# Fitting a nanobody to ribosomal protein uL22

This site on bacterial ribosomal protein uL22 mixes two kinds of chemistry. Its helices and an adjoining loop present hydrophobic side chains among several acidic ones, so a binder has to cover the greasy surface without stranding a carboxylate away from water or a polar partner. Every structure and outcome here comes from computation, not measurement.

Target: MPYPSTHRFARIAPRKARLVADMIRGLPVDEAMTALQFSPKRAAWYYKAVLKTAIANAEEADADLSRLFVQESRADEGPTMKRFQPKDRGRAHPIMKRSSHLHIVLDERN

Starting nanobody: QVQLQESGGGLVQPGGSLRLSCAASGTIVSINVMGWYRQAPGKERELVASIFRTGVTIYAESVEGRFTISRDNVKNTLYLQMNSLKPEDTAMYYCRDHRHNSWGQGTQVTVSS

The predicted pose of the binder on its target:
């Protein structure tokens, strides 16, 4: 029985987030948590939170924690916001603020 | 056959501490997901803390920062150190081996002045 969790509007580019998503895909949840805990990547902070929530959801549903693994881990594109940064005596310079929707689905391995 | 025996419960004043023990046989504490659960009268049993093979720990929000789950692999024993106890921590506490879905008989913790 799958146990999804999503963190929407994470302030990180999807391409950067997907590198971390790939790192944990298929791992048992404790190995995934360990990998995230020791990763220097900013996306790891977000995925740690998503994973923690997914484990809590599974526990609430009385899942077998010893069999939980990351069945799915992905990042979807969220909104991109254009902001202007002052530069050159008041001349604005556009910067792009990308975002991601981070998904984890846990399941019990057979 | 997995056998889990809890001990260390008792009556304690608010703010006090207790250390629960769970002696295990027929299972190996260091390689299984082990956990502590509690059930207060009239309430559903809830997770208090779990420890995974790798040492990763998970705590209920209500006990985080106050309780510590640990294990002694030589004695094959699971522990729960409970500090800063509150009346709402009063419950029967159970040890669980998730792999075998095995439970102990429980040990009563009562926090009252």
């Amino acid at each position: 029985m799958p146990y999804p969790s999503t963190h929407r509007f994470a302030r990180i580019a999807p391409r950067k987030a997907r590198l971390v998503a790939d790192m944990i895909r298929g791992l048992p949840v404790d190995e995934a948590m360990t990998a995230l805990q020791f990763s220097p990547k900013r996306a790891a902070w977000y995925y740690k939170a998503v994973l923690k929530t997914a484990i809590a959801n599974a526990e609430e549903a009385d899942a077998d924690l010893s069999r939980l693994f990351v069945q799915e881990s992905r990042a979807d594109e969220g909104p991109t916001m254009k902001r202007f940064q002052p530069k050159d005596r008041g001349r604005a310079h556009p910067i792009m603020k990308r975002s991601s929707h981070l998904h984890i689905v846990l399941d019990e391995r057979n | 056959q997995v056998q889990l025996q809890e001990s260390g419960g008792g009556l304690v004043q608010p703010g006090g501490s207790l250390r629960l023990s769970c002696a295990a046989s027929g299972t190996i504490v260091s390689i299984n997901v082990m956990g502590w659960y509690r059930q207060a009268p009239g309430k559903e049993r809830e997770l208090v803390a779990s420890i995974f093979r790798t040492g990763v720990t998970i705590y209920a929000e209500s006990v985080e920062g106050r309780f510590t789950i640990s294990r002694d692999n030589v004695k094959n024993t699971l522990y729960l150190q409970m500090n800063s106890l509150k009346p709402e921590d009063t419950a029967m506490y159970y040890c669980r081996d998730h792999r075998h879905n095995s439970w102990g008989q429980g040990t009563q913790v009562t926090v009252s002045s």

Numbering is sequential along each chain, not by an antibody scheme. Edits are always to the nanobody and are made on the running best, initially the starting design.

## 1. Val33Ile + Ser50Lys + Arg53Lys

The result is a predicted loss, with no reliable pose. Beforehand, Val33 rests on target Leu65 and Ser66, Ser50 grazes Leu65, and Arg53 forms a salt bridge with target Glu31. A lysine beside that leucine may be costly, but the edits cannot be separated.

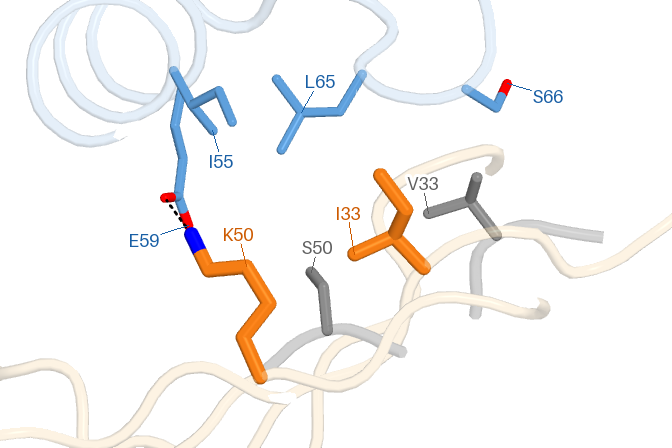
Val33Ile and Ser50Lys with target Ile55, Glu59, Leu65 and Ser66, showing old side chains in gray, new in orange and target residues in blue. Dashes in these pictures mark polar contacts in a single prediction; the text goes by what most predictions agree on, which may be fewer bonds.

## 2. Ser50Met + Phe52His + Arg96His

These edits are predicted to be very harmful, and the docking becomes uncertain. Phe52 covers target Val29, Asp30 and Leu65, while Arg96 pairs with target Asp62. Histidine, more polar than phenylalanine and mostly uncharged, probably replaces neither well.

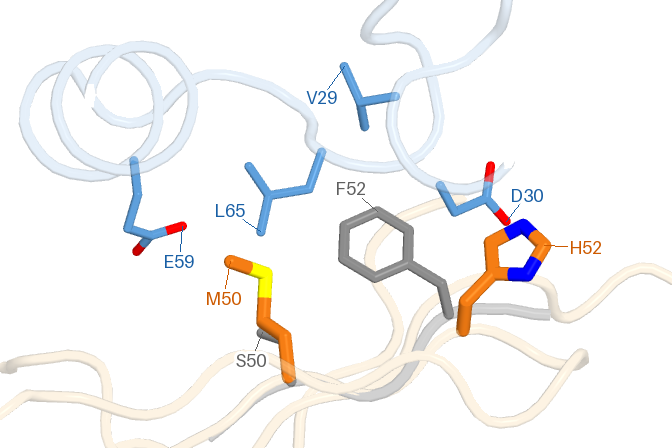
Phe52His and Ser50Met overlaid on the earlier pose, with target Val29, Asp30, Glu59 and Leu65.

## 3. Thr54Asn + Ile58Leu + His98Phe

This design brings a predicted gain and becomes the running best. Thr54 already hydrogen-bonds to target Asp30; Asn54 makes bonds to it involving both backbones and adds one to target Thr34, as suits an amide that can donate and accept. Leu58 keeps target Ile55 and also reaches target Lys52, while Phe98 offers target Leu65 a greasier ring. No single edit can claim the credit. Meanwhile Phe52 leaves Leu65, and Arg53 loses its salt bridge.

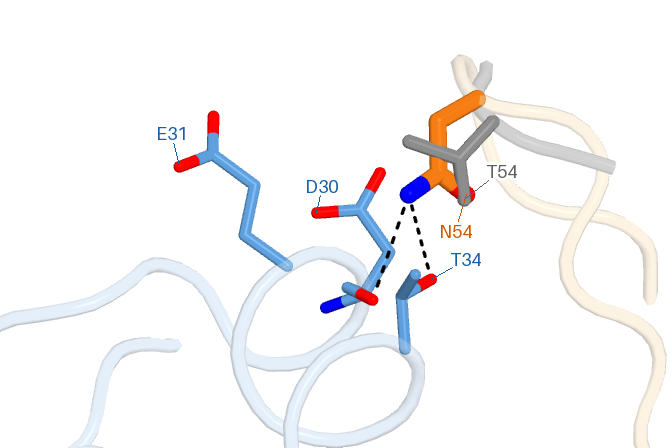
Thr54Asn with target Asp30, Glu31 and Thr34.

## 4. Asn32Tyr

A large predicted loss follows, with no trustworthy pose. Asn32 has no lasting hold on the target, so the contacts do not explain it; the bulky ring may disturb CDR1.

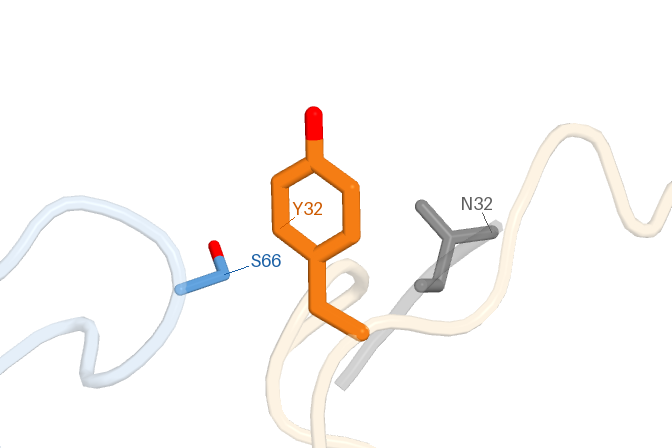
Asn32Tyr with target Ser66.

## 5. Phe52Trp + Arg53Pro + Asn54Thr + Phe98Tyr

The set is predicted to be strongly harmful, leaving the complex ill defined. It enlarges the ring on target Val29 and Asp30, removes the amide that bonds to target Thr34, and adds a hydroxyl near target Leu65. Proline could also strain CDR2.

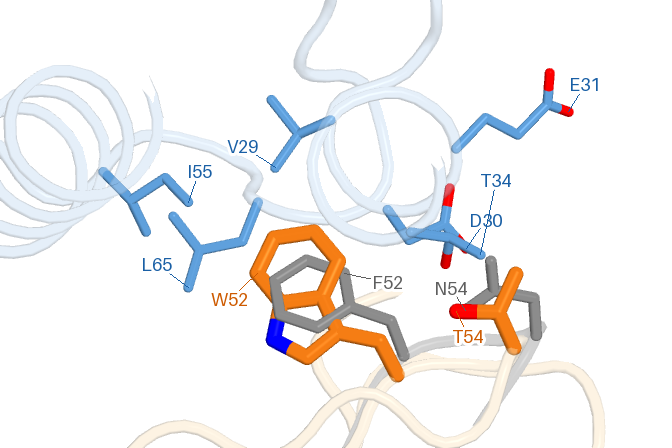
Phe52Trp and Asn54Thr with target Val29, Asp30, Thr34, Ile55 and Leu65.

## 6. Asn32Tyr + Met34Phe + Phe52Trp

Here the predicted loss is large, and no dependable pose emerges. Of the three original residues, only Phe52 steadily touches the target, at Val29 and Asp30. Three bigger side chains may be hard to accommodate in these loops as they stand.

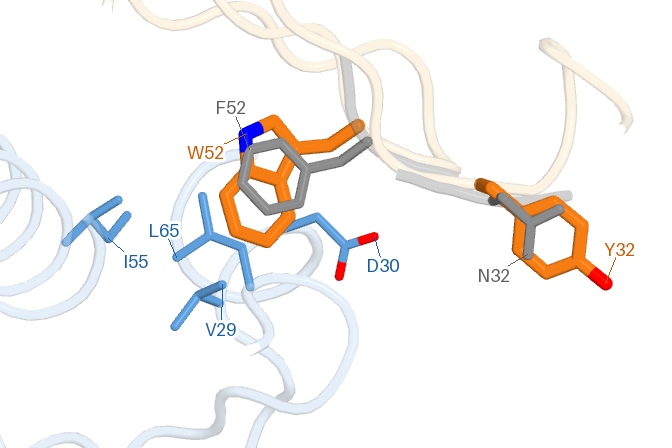
Phe52Trp and Asn32Tyr with target Val29, Asp30, Ile55 and Leu65.

## 7. Val33Leu + Phe52Gln + Arg53Val + Arg99Pro

The design suffers a heavy predicted loss and cannot be placed reliably. Both arginines only brush the target, so likelier causes are the polar glutamine replacing a ring on target Val29, or the longer leucine against target Leu65 and Ser66.

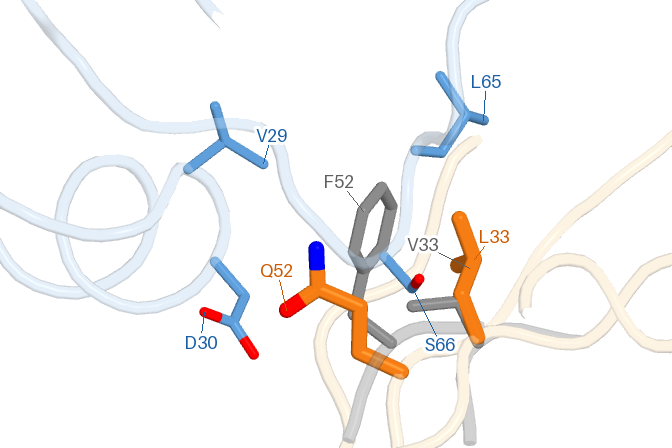
Phe52Gln and Val33Leu overlaid on the earlier pose, with target Val29, Asp30, Leu65 and Ser66.

## 8. Asn54Thr + Leu58Ile + Phe98Arg + Arg99Lys

This combination is predicted to be harmful, though it still docks. Arg98 keeps contact with target Leu65, forms salt bridges with target Glu59 and Asp62, and bonds to the backbone of target Ala63. Nanobody Glu64 also pairs with target Lys52. However, Thr54 merely leans on target Asp30, Ile58 no longer reaches Lys52, and Lys99 holds nothing. Exposed salt bridges often earn little once shedding water is paid for, and these apparently do not offset the lost hydrogen bonds and packing.

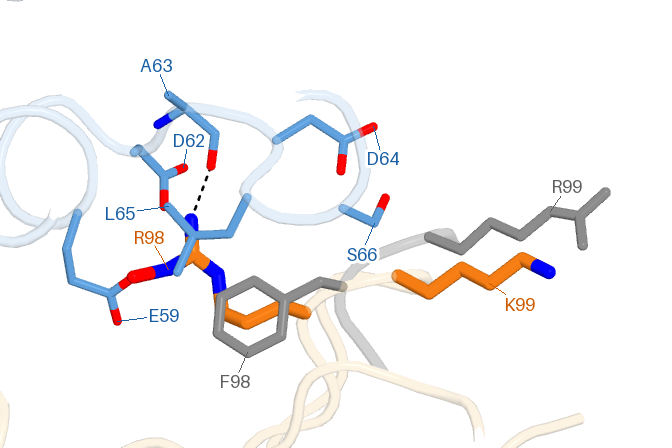
Phe98Arg and Arg99Lys with target Glu59, Asp62, Ala63, Asp64, Leu65 and Ser66.

## 9. Phe52Trp + Arg53Pro + Phe98Tyr

A steep predicted loss results, without a credible pose. This is design 5 with Asn54 retained, so keeping the partner of target Asp30 and Thr34 is not enough to rescue the other three edits.

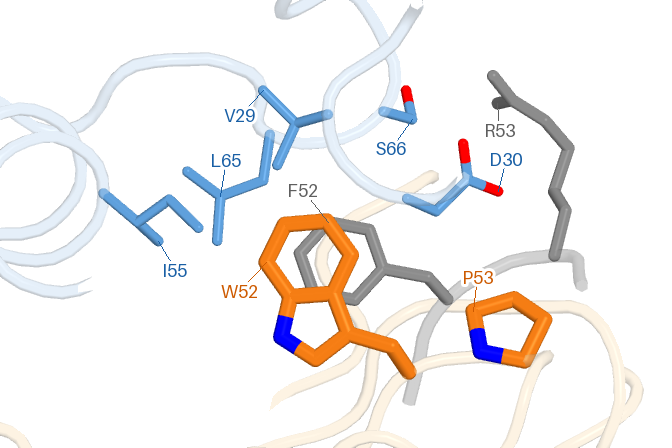
Phe52Trp and Arg53Pro with target Val29, Asp30, Ile55, Leu65 and Ser66.

## 10. Phe52Tyr + Leu58Tyr + Arg96Leu

Together these are predicted to be very harmful, and the pose is unresolved. Leucine cannot replace the salt bridge from Arg96 to target Asp62, and the tyrosines may crowd the spots where Phe52 meets target Val29 and Leu58 meets target Ile55.

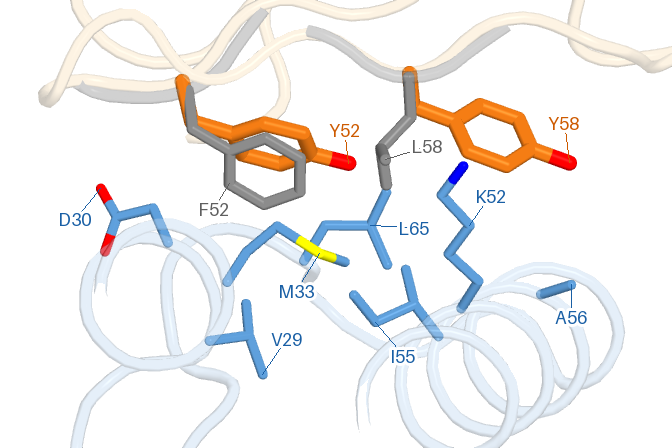
Phe52Tyr and Leu58Tyr overlaid on the earlier pose, with target Val29, Asp30, Lys52, Ile55 and Leu65.

## 11. Phe52Trp

On its own, this edit gives a large predicted loss and no firm pose. Phenylalanine sits on target Val29 and Asp30, and the broader indole seems not to fit there with the surrounding loops unchanged.

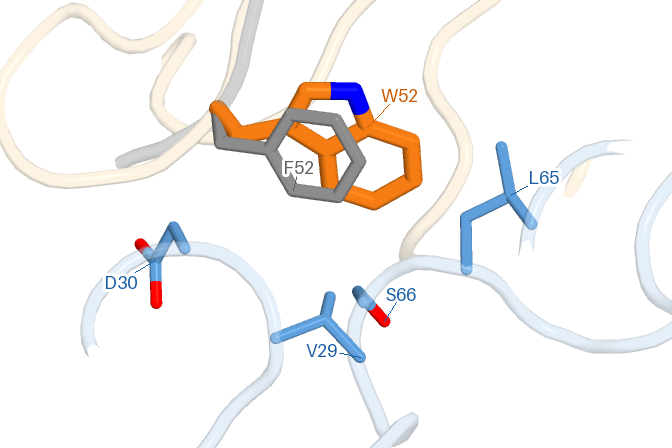
Phe52Trp overlaid on the earlier pose, with target Val29, Asp30, Leu65 and Ser66.

## 12. Val33Thr + Arg53Val + Asn54Tyr + Phe98Asn

The prediction is a severe loss, with the docking in doubt. Val33 and Phe98, both hydrophobic partners of target Leu65, turn polar, and tyrosine is unlikely to reproduce the bonds from Asn54 to target Asp30 and Thr34.

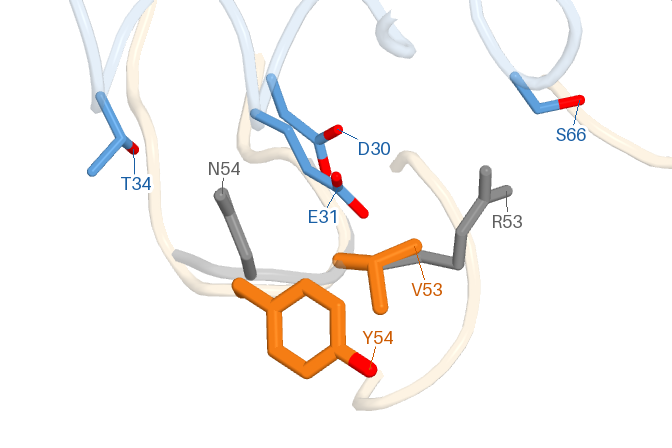
Asn54Tyr and Arg53Val overlaid on the earlier pose, with target Asp30, Glu31, Thr34 and Ser66.

## 13. Val33Ile + Phe52Asn + Phe98Val

These edits are predicted to be highly harmful, and no convincing pose remains. The rings on target Val29 and Leu65 both give way to small side chains, and the extra carbon of Ile33 presumably cannot cover so much surface.

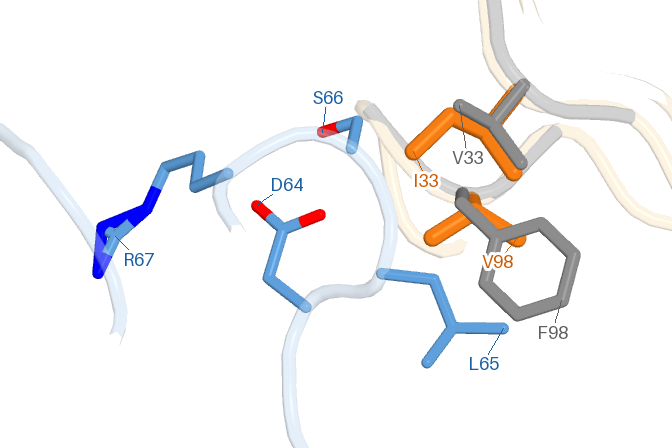
Phe98Val and Val33Ile overlaid on the earlier pose, with target Asp64, Leu65, Ser66 and Arg67.

## 14. Ile31Leu + Asn32Tyr + Met34Phe + Phe52Trp

A large predicted gain makes this the running best. Trp52 keeps target Val29 and Asp30 and extends to target Ile55 and Leu65, bridging hydrophobic residues that the phenylalanine did not join. Val33 gains a backbone hydrogen bond to target Ser66, and Arg99 settles on target Ser66 and Arg67. Tyr32 only skims Ser66, Leu31 and Phe34 make no steady contact, and Val56 lets go of Asp30.

The only difference from design 6 is Ile31Leu, so that edit is decisive in this background despite staying clear of the target. Perhaps leucine, unbranched at its beta carbon, lets CDR1 rearrange around the larger rings. It is never tested alone.

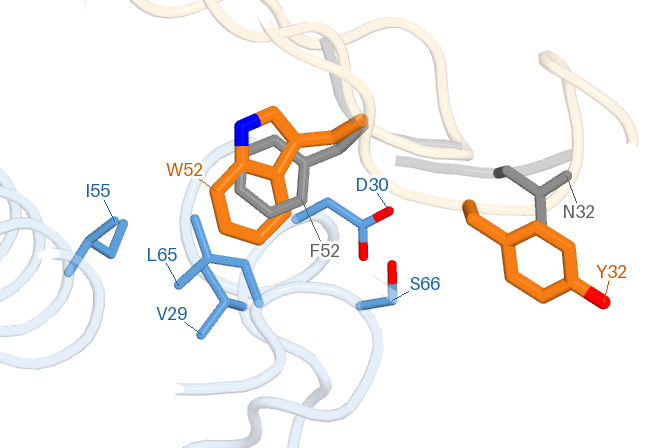
Phe52Trp and Asn32Tyr with target Val29, Asp30, Ile55, Leu65 and Ser66.

## 15. Val33His + Trp52Tyr + Leu58Val

This trio yields a large predicted loss and an uncertain pose. Tyrosine probably cannot span target Val29, Ile55 and Leu65 as the indole does. Valine also shortens the reach to Ile55, and His33 puts a polar ring against Leu65.

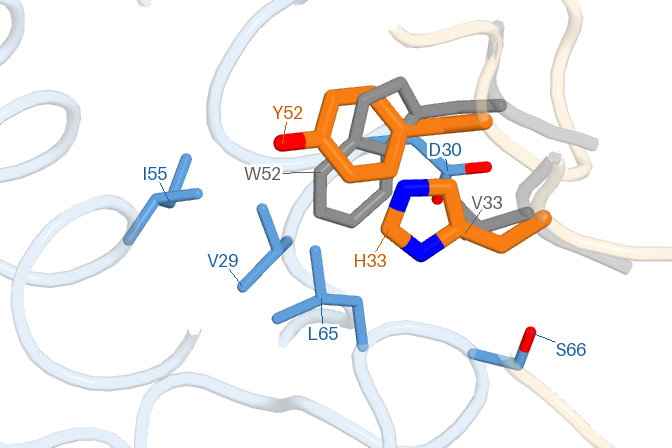
Trp52Tyr and Val33His overlaid on the earlier pose, with target Val29, Asp30, Ile55, Leu65 and Ser66.

## 16. Asn54Ala + Leu58Phe + Phe98His + Arg99Ile

The changes are predicted to be very harmful, with no secure placement. Alanine gives up the amide that serves target Asp30 and Thr34, and isoleucine removes the salt bridge that Arg99 now makes with target Asp64. Packing on target Ile55 and Leu65 may suffer too. Any relief of repulsion between Arg99 and target Arg67 appears insufficient.

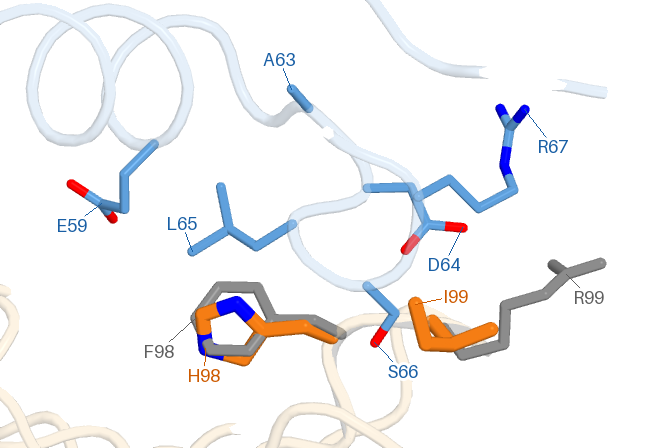
Arg99Ile and Phe98His overlaid on the earlier pose, with target Asp64, Leu65, Ser66 and Arg67.

## 17. Val33Ser + Arg96Met + Phe98Met + Arg99Tyr

The outcome is a major predicted loss, without a believable pose. CDR3 gives up both positive partners of target Asp62 and Asp64, while Ser33 and the flexible Met98 likely cover target Leu65 less well.

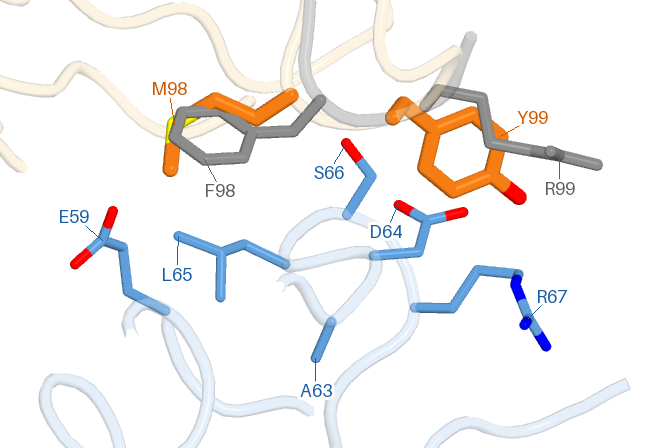
Arg99Tyr and Phe98Met overlaid on the earlier pose, with target Asp64, Leu65, Ser66 and Arg67.

## 18. Ile28Thr

This edit is predicted to be helpful and is carried forward. Neither isoleucine nor threonine steadily touches the target, so contacts offer no explanation. A more polar residue may simply suit this part of CDR1.

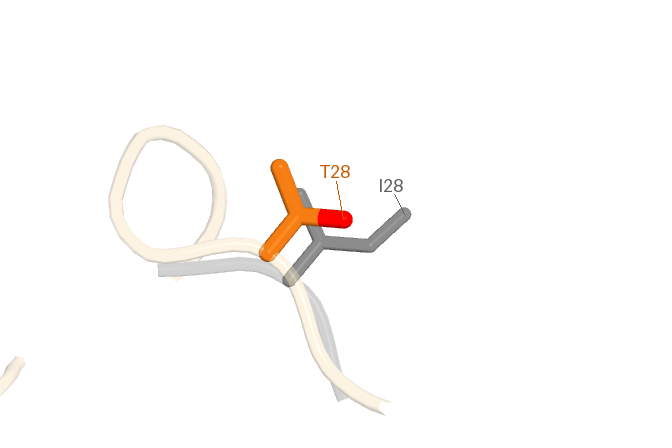
Ile28Thr, with no target residue close enough to be drawn.

## What this target wants from a binder

Design 18 is the overall best, a large predicted gain over the start with a confidently modelled interface. It carries Ile28Thr + Ile31Leu + Asn32Tyr + Met34Phe + Phe52Trp + Thr54Asn + Ile58Leu + His98Phe.

Final nanobody: QVQLQESGGGLVQPGGSLRLSCAASGTTVSLYVFGWYRQAPGKERELVASIWRNGVTLYAESVEGRFTISRDNVKNTLYLQMNSLKPEDTAMYYCRDFRHNSWGQGTQVTVSS

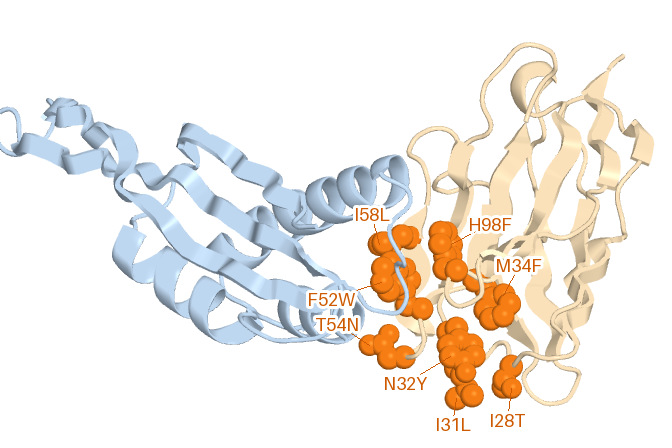
The whole final complex, with the target pale blue, the nanobody pale orange and side chains that differ from the start as orange spheres.

The predictions favor a hydrophobic center. Nanobody Trp52 spans target Val29, Ile55 and Leu65, with small Val33 and aromatic Phe98 also on Leu65, Leu58 on Ile55 and Lys52, and Val56 on target Met33. The tryptophan is favored only alongside the remodelled CDR1, including Leu31.

Around that center, they favor a partner for each acid: the Asn54 amide for target Asp30 and neighboring Thr34, framework Tyr37 and Leu47 for target Glu59, and arginines at 96 and 99 for target Asp62 and Asp64.

They disfavor small or polar residues at nanobody positions 33, 52 and 98, removal of Asn54 or the CDR3 arginines, and trading packing and hydrogen bonds for extra salt bridges, although these warnings rest on combined edits. Adding Trp52 or Tyr32 alone is also disfavored, so a large side chain is best judged together with the loop around it.